Researcher: The target is a bacterial Activator of Hsp90 ATPase homologue 1/2-like C-terminal domain-containing protein.

Target sequence: MILARESNPEREVVITRLIDVPRERLFRAWTDPVHLMKWWGPHGFTVPVCELDLRPGGAYRIVMRGPDGTDYPVKGVYREIAPPERLVMTDNCSELPEQWHDQLNPGRDRVAGRPALETLSTVIFEQQGERTKLTIRSLFKSASLRDAMVGMGRIEGWTESLEKLESLLAPEKAA

Starting minibinder sequence: SDRFIYVEIEGDFSEEEIREIAFDVLDEIADDDSNISLFVLDLDDDNDSVVYLSYGNDSYKYYLNGELIEEYK

Predicted complex (target, then binder):
Amino acid sequence: MILARESNPEREVVITRLIDVPRERLFRAWTDPVHLMKWWGPHGFTVPVCELDLRPGGAYRIVMRGPDGTDYPVKGVYREIAPPERLVMTDNCSELPEQWHDQLNPGRDRVAGRPALETLSTVIFEQQGERTKLTIRSLFKSASLRDAMVGMGRIEGWTESLEKLESLLAPEKAA
Amino acid sequence: SDRFIYVEIEGDFSEEEIREIAFDVLDEIADDDSNISLFVLDLDDDNDSVVYLSYGNDSYKYYLNGELIEEYK
């Protein structure tokens, strides 16, 4: 069986935001670990580890640290790097704390291991005059995984991270 | 504009057949003004993305299981 379609809303999360900077600056903020570590994660999180091998097939590893000191390691692989317009990468949450996995799948069999949690994310930086339309499209392996991730605050986490990103990139204003 | 195409497959397909499916779909939908991100999802493997095909400006990159197999500029 072969089926082609242009959207899969049951398995996707799409976040779109208009940001008042050129796309080259946004792309740099996503690909320079010094910038990325300043804005990645919800409010109150820090990034003690931010390691990027910025090439197709290159691995990345980001550790977020919550306000209570809990570490949230995420890793992935870059699939496409097309400066300044597009990034395609996987993310993998298998190394997150056991409590996170308990919340994601309360009935999980710890002995059987963990299901594949890999998500494919596409980040698009579309120039609109002096501004950038940023689109983050995440494709989940199943509808149940998508719904579980949304229920645990994936959209809210992105919203807070993007607020930090906008503050980081805002033009300096006269006092 | 950027377009996303999800090609769901189920059944026994060789790597060459999967490639033909991906490019046949691309040929049906490609236009001069769009960047296309095409994913082939294997329904027998929990919708695992077995192919990523990026197309735009008469160039493409074809990834099989995360490895770049073909590129044309």

Modeller: Every structure and effect described here comes from a computed prediction of the complex, not from a measurement.

Researcher: What does R3F/F4N/Y6E do in the binder's first strand?

Modeller: It is predicted to weaken binding, so the starting design remains our reference. There, binder R3 forms a salt bridge with target E6, and F4 lies against target T122, I124 and R137. Binder Y6 pairs its backbone with target R5, hydrogen-bonds to target E12 and touches target residues including N8 and L139. The candidate cannot be placed reliably. Losing two contacting rings may matter, but the mutations are not separated.

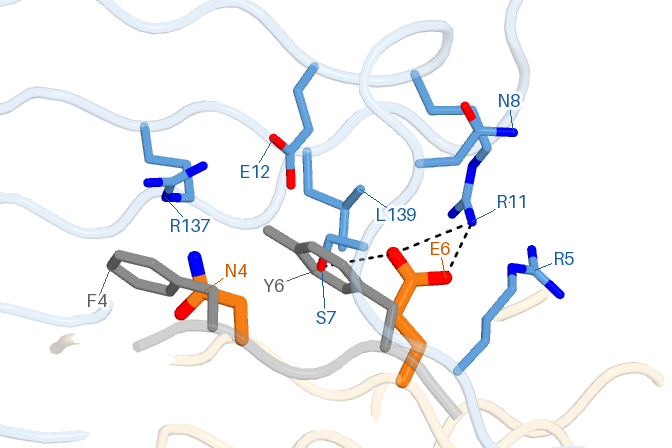
Y6E and F4N near target R5, E12, R137 and L139, with old side chains gray, new ones orange and target residues blue. In every panel, a dashed line is a polar contact in that particular model; the description keeps to bonds found in a majority of the models.

Researcher: How about Y6R/N35E?

Modeller: The calculation disfavors it. Binder N35, in strand 2, only grazes target E85 and R86, whereas Y6 is well embedded in the interface. Removing the tyrosine seems the likelier cause, though the pose is too uncertain to describe new contacts.

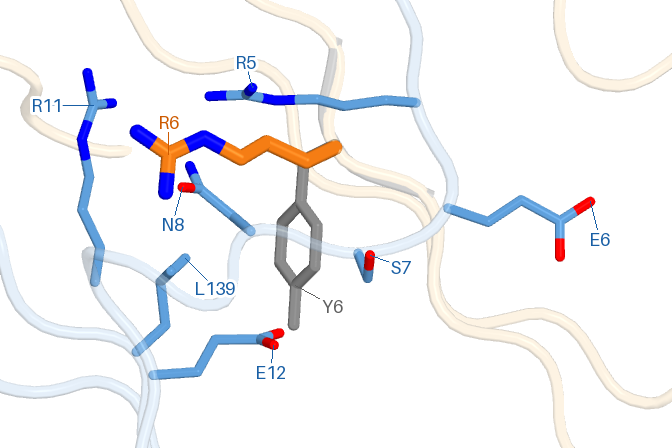
Y6R overlaid on the reference pose, near target N8, R11, E12 and L139.

Researcher: And S49L/Y63F, in strands 3 and 4?

Modeller: Predicted affinity is much higher, and this becomes the reference. Serine 49 hardly reaches target L120, while leucine packs against it, a natural match of nonpolar side chains. Phenylalanine 63 gives up tyrosine's hydrogen bond to the target R79 backbone and only brushes target P56 and R79. Elsewhere, binder D46 gains a backbone hydrogen bond to target K141, and binder K61 a salt bridge with target E80. Either mutation could contribute.

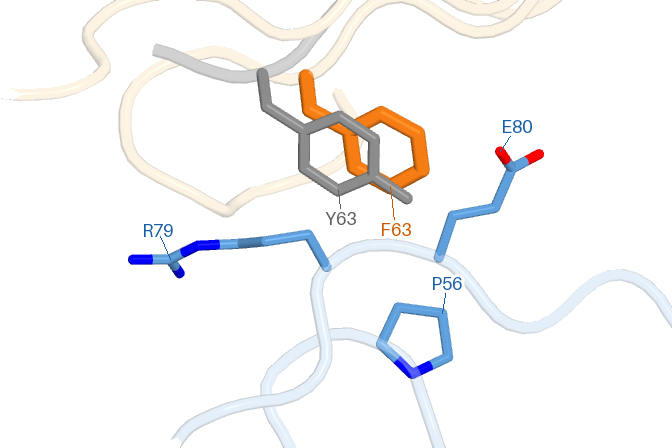
Y63F beside target P56, R79 and E80.

Researcher: What comes of adding E8D/S54R?

Modeller: The modelled interaction gets stronger, and both are carried forward. The shorter aspartate in strand 1 keeps backbone pairing with target L3 but loses salt bridges to target R5 and R11. In strand 3, arginine trades serine's hydrogen bonds to target E80 and R86 for packing against R86, despite their like charges. Binder F4 also gains a backbone hydrogen bond with target S7, so longer strand pairing may help offset the losses.

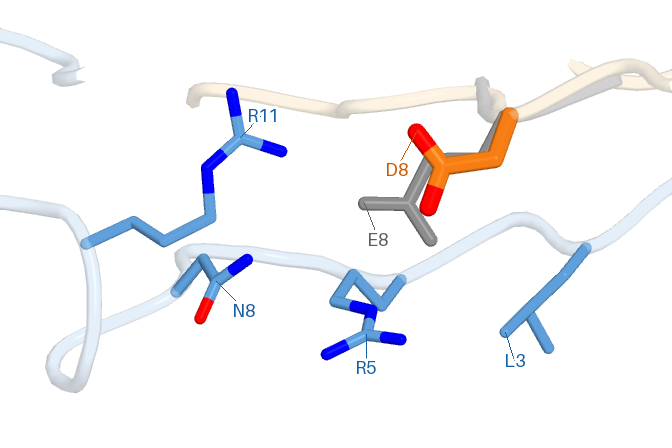
E8D near target L3, R5, N8 and R11.

Researcher: What about D8I/F13M?

Modeller: This pair is computed to be unfavorable. Isoleucine still pairs with the target L3 backbone, and methionine, in the loop after strand 1, touches target I2 as phenylalanine does. Those contacts explain little, but binder F4 and Y6 both lose contact with target S7, which may contribute.

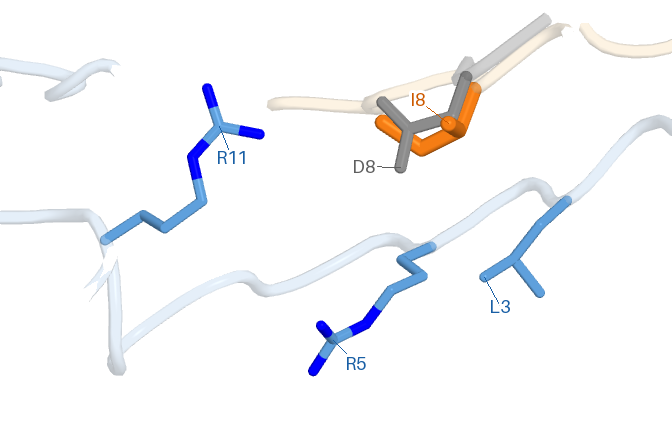
D8I near target L3, R5 and R11.

Researcher: How does E10M/Y52K fare?

Modeller: Predicted affinity is far lower, with no dependable placement of the binder. In the reference, binder E10 pairs with the target M1 backbone. Binder Y52, in strand 3, hydrogen-bonds to target E80 and R86 and rests on target V88. Lysine could complement E80's charge, but probably cannot replace the ring's broad surface.

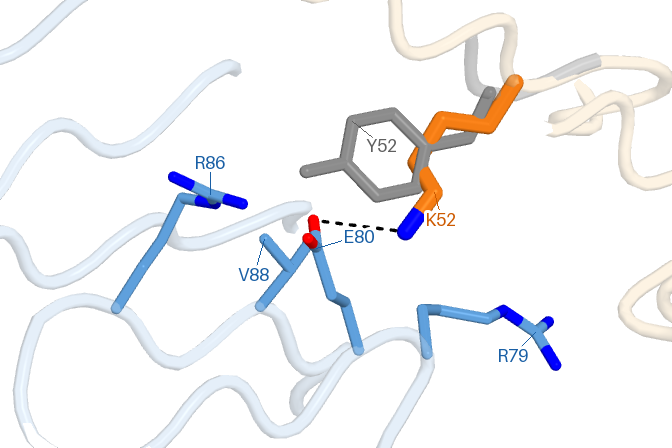
Y52K among target R79, E80, R86 and V88.

Researcher: And D46E/L49V?

Modeller: The calculation strongly disfavors it. Loop residue 46 loses its backbone hydrogen bond to target K141, leaving glutamate only skimming the surface. Valine 49 still contacts target L120, but binder F4 loses its pairing with target S7. Even conservative substitutions may disturb how the binder sits.

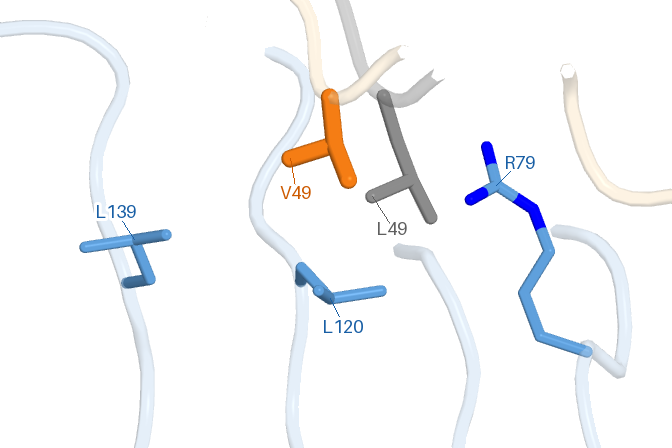
L49V near target R79, L120 and L139.

Researcher: What happens with D8E/K61V?

Modeller: The modelled interaction gets much weaker. Glutamate regains a salt bridge with target R5, but valine loses lysine's bridge to target E80 and finds no lasting partner. The backbone bond between binder F4 and target S7 also goes. Together, these losses may outweigh the recovered charge pair.

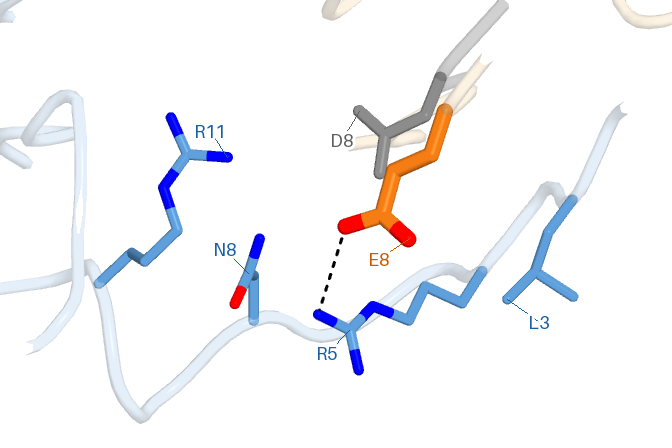
D8E beside target L3, R5, N8 and R11.

Researcher: What about E15K/N47Y/V50I?

Modeller: It is predicted to weaken binding greatly. Binder E15, in the helix, and V50, in strand 3, have no consistent target contact, while N47 hydrogen-bonds to the target K141 backbone. The candidate has no trustworthy pose, so contacts cannot identify the cause.

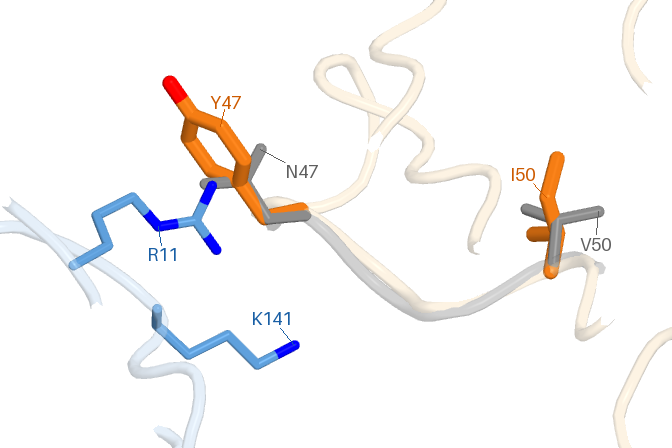
N47Y and V50I overlaid on the reference pose, near target R11 and K141.

Researcher: And N47Y/D48K/V51A, all in strand 3?

Modeller: This candidate is favored by the calculation and becomes the reference. Tyrosine exchanges asparagine's hydrogen bond for packing against target R11 and K141, whose long, positive side chains suit an aromatic ring. Lysine 48 removes a negative charge near target E118 but gives up a salt bridge to target K141, which binder D46 now supplies. Position 51 stays off the interface.

Binder D8 also gains a salt bridge with target R11, and binder L49 trades target L120 for T90. N47Y has now appeared with opposite outcomes, so the accompanying mutations matter.

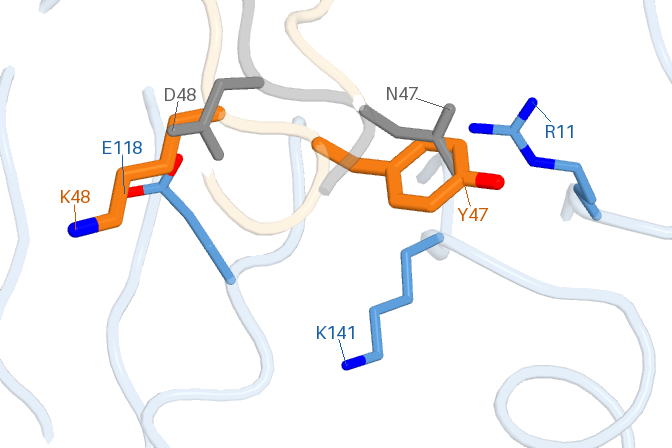
N47Y and D48K near target R11, E118 and K141.

Researcher: What does F4V/I9D do?

Modeller: It is computed to be highly unfavorable, and the binding pose becomes uncertain. Valine offers less surface than phenylalanine to cover target T122, I124 and R137. Binder I9 only lightly touches target M1 and I2, but aspartate is a poor strand former and could unsettle the pairing.

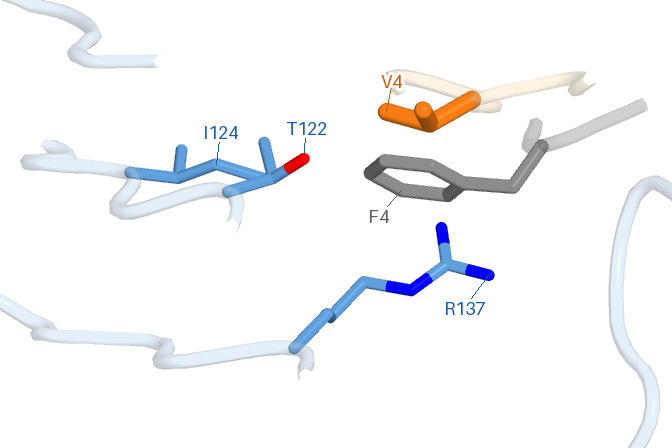
F4V beside target T122, I124 and R137.

Researcher: How about E10M/R54W?

Modeller: Predicted affinity is essentially unchanged, and the reference stays. Methionine preserves the pairing and packing with target M1. Tryptophan lies against target R86 as arginine does, and binder Y52 regains a hydrogen bond to that residue. Neither original charge appears essential. Tolerance of E10M here also points toward Y52K as the earlier problem, though the background differs.

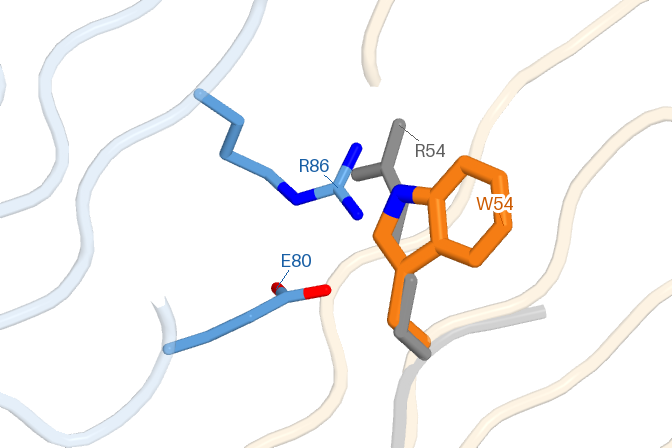
R54W near target E80 and R86.

Researcher: And F13A/R54L?

Modeller: Binding is predicted to weaken sharply. Alanine no longer reaches target I2, and leucine contacts target E80 and V88 instead of R86. Although binder D2 gains a salt bridge with target R86, strand 1 loses its backbone bond to target S7 and its bridge to target R11. Lost packing at either mutated site could be responsible.

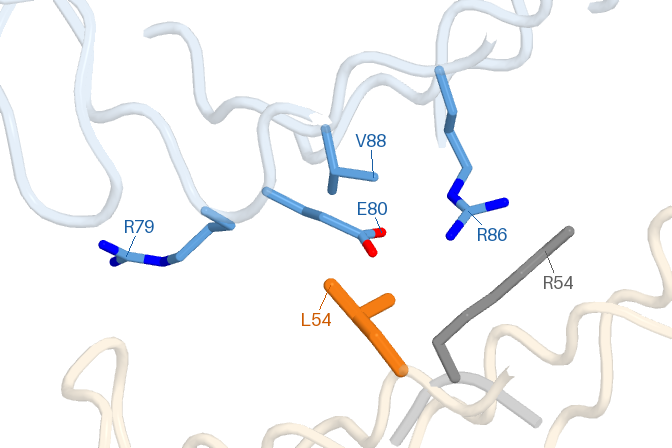
R54L among target R79, E80, R86 and V88.

Researcher: What is the effect of D2Y/I9M/Y47N?

Modeller: The calculation disfavors it heavily. Tyrosine 2 keeps contact with target I124 and adds a hydrogen bond to target E85, while methionine 9 settles against target I2. Asparagine 47, however, swaps the ring's packing on target R11 and K141 for a hydrogen bond to the K141 backbone. Binder D46 loses its salt bridge, and binder V7 leaves target A4. The added contacts apparently do not compensate.

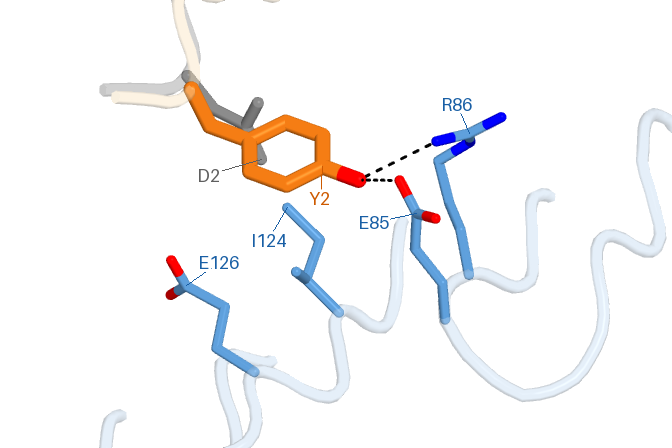
D2Y near target E85, R86, I124 and E126.

Researcher: What about R3E/F4M/G66S?

Modeller: The modelled interaction gets weaker. Glutamate 3 replaces a salt bridge to target E6 with a likely repulsion. Methionine 4 keeps the backbone pairing and contacts with target T122 and R137, but misses I124. Loop serine 66 adds a backbone hydrogen bond to target G57, which glycine only grazes, seemingly too little to make up the difference.

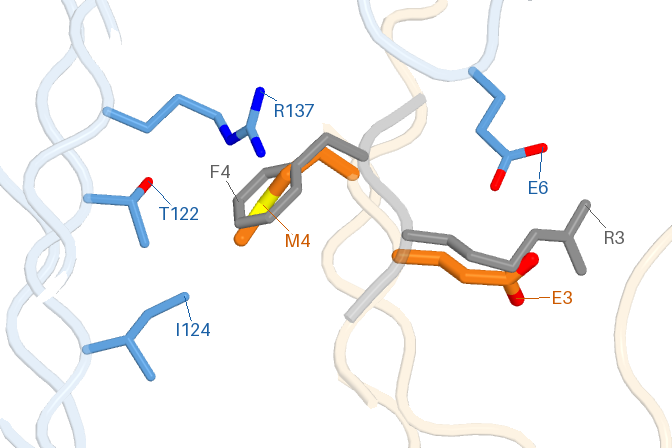
F4M and R3E near target E6, T122, I124 and R137.

Researcher: And L41F/R54S/K61Y?

Modeller: Predicted affinity is much lower. Phenylalanine 41, in strand 2, meets target L139 more fully than leucine does. But serine 54 scarcely reaches target R86, and tyrosine 61 loses the salt bridge to target E80 without replacing it. This echoes the K61V candidate, although neither isolates that lysine.

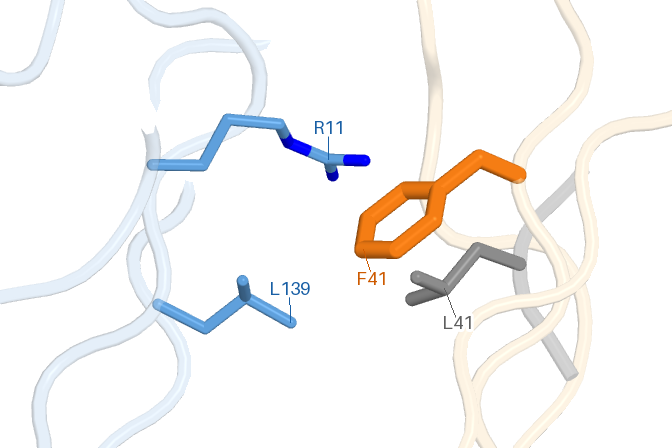
L41F beside target R11 and L139.

Researcher: How does Y6W/I21F fare?

Modeller: It is computed to be very unfavorable. Tryptophan retains pairing with target R5 and packing on target L139, but loses tyrosine's contacts with target S7, N8 and E12, including the hydrogen bond. Helix position 21 touches target I2 either way. This suggests that a ring alone is insufficient at position 6, though the bulkier F21 could also contribute.

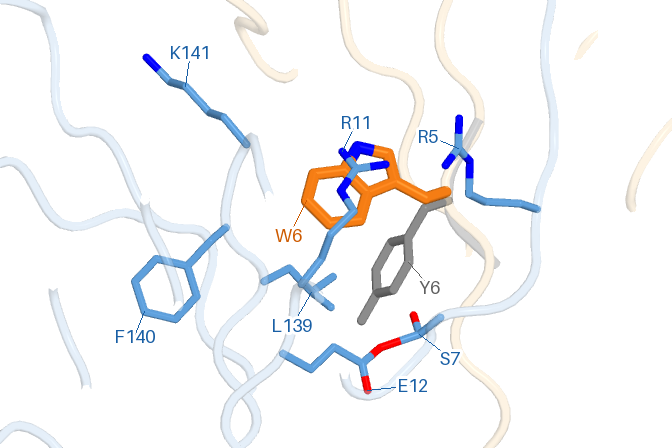
Y6W near target R5, S7, E12 and L139.

Researcher: What happens with Y6M/L41Y/Y52S?

Modeller: The modelled interaction gets far weaker, and no reliable pose emerges. Binder L41 makes only glancing contacts with target R11 and L139 in the reference. The other mutations remove tyrosines that both pack and hydrogen-bond, to target E12 and E80 respectively, which is a plausible cause.

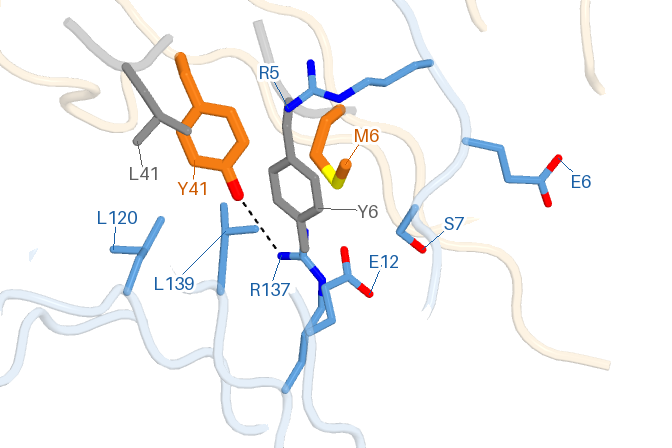
Y6M and L41Y near target R5, E12, L120 and L139.

Researcher: Which design is best overall?

Modeller: The one carrying E8D/N47Y/D48K/S49L/V51A/S54R/Y63F. Its predicted binding is far stronger than the starting design's, and its interface is modelled with confidence.

Final sequence: SDRFIYVDIEGDFSEEEIREIAFDVLDEIADDDSNISLFVLDLDDDYKLVAYLRYGNDSYKYFLNGELIEEYK

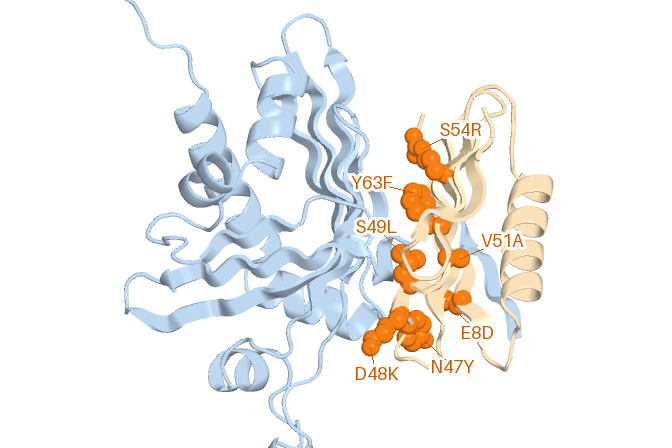
The final complex, with the target pale blue, the binder pale orange and side chains that differ from the start as orange spheres.

Researcher: What does this target want from a binder?

Modeller: The predictions favor a strand that pairs with the target's N-terminal stretch, joining binder positions 4, 6, 8 and 10 to target S7, R5, L3 and M1. Along it, they favor a positive residue at 3 facing target E6, phenylalanine at 4, tyrosine at 6 to reach target E12, and aspartate at 8. Position 10 appears more permissive. Nonpolar binder F13, I21 and V25 cover target I2 and A4.

Across the rest of the binder, they favor aspartate at 46 and tyrosine at 47 around target K141, leucine at 49, tyrosine at 52 and lysine at 61 engaging target E80, and phenylalanine at 63 against target P56. Position 54 suits a large side chain, arginine or tryptophan, lying along target R86.

The calculations argue against replacing the rings at 4, 6, 13 and 52, placing an acid opposite target E6, or trading established contacts for new ones elsewhere. Since every candidate combines mutations, these preferences for individual positions remain inferences.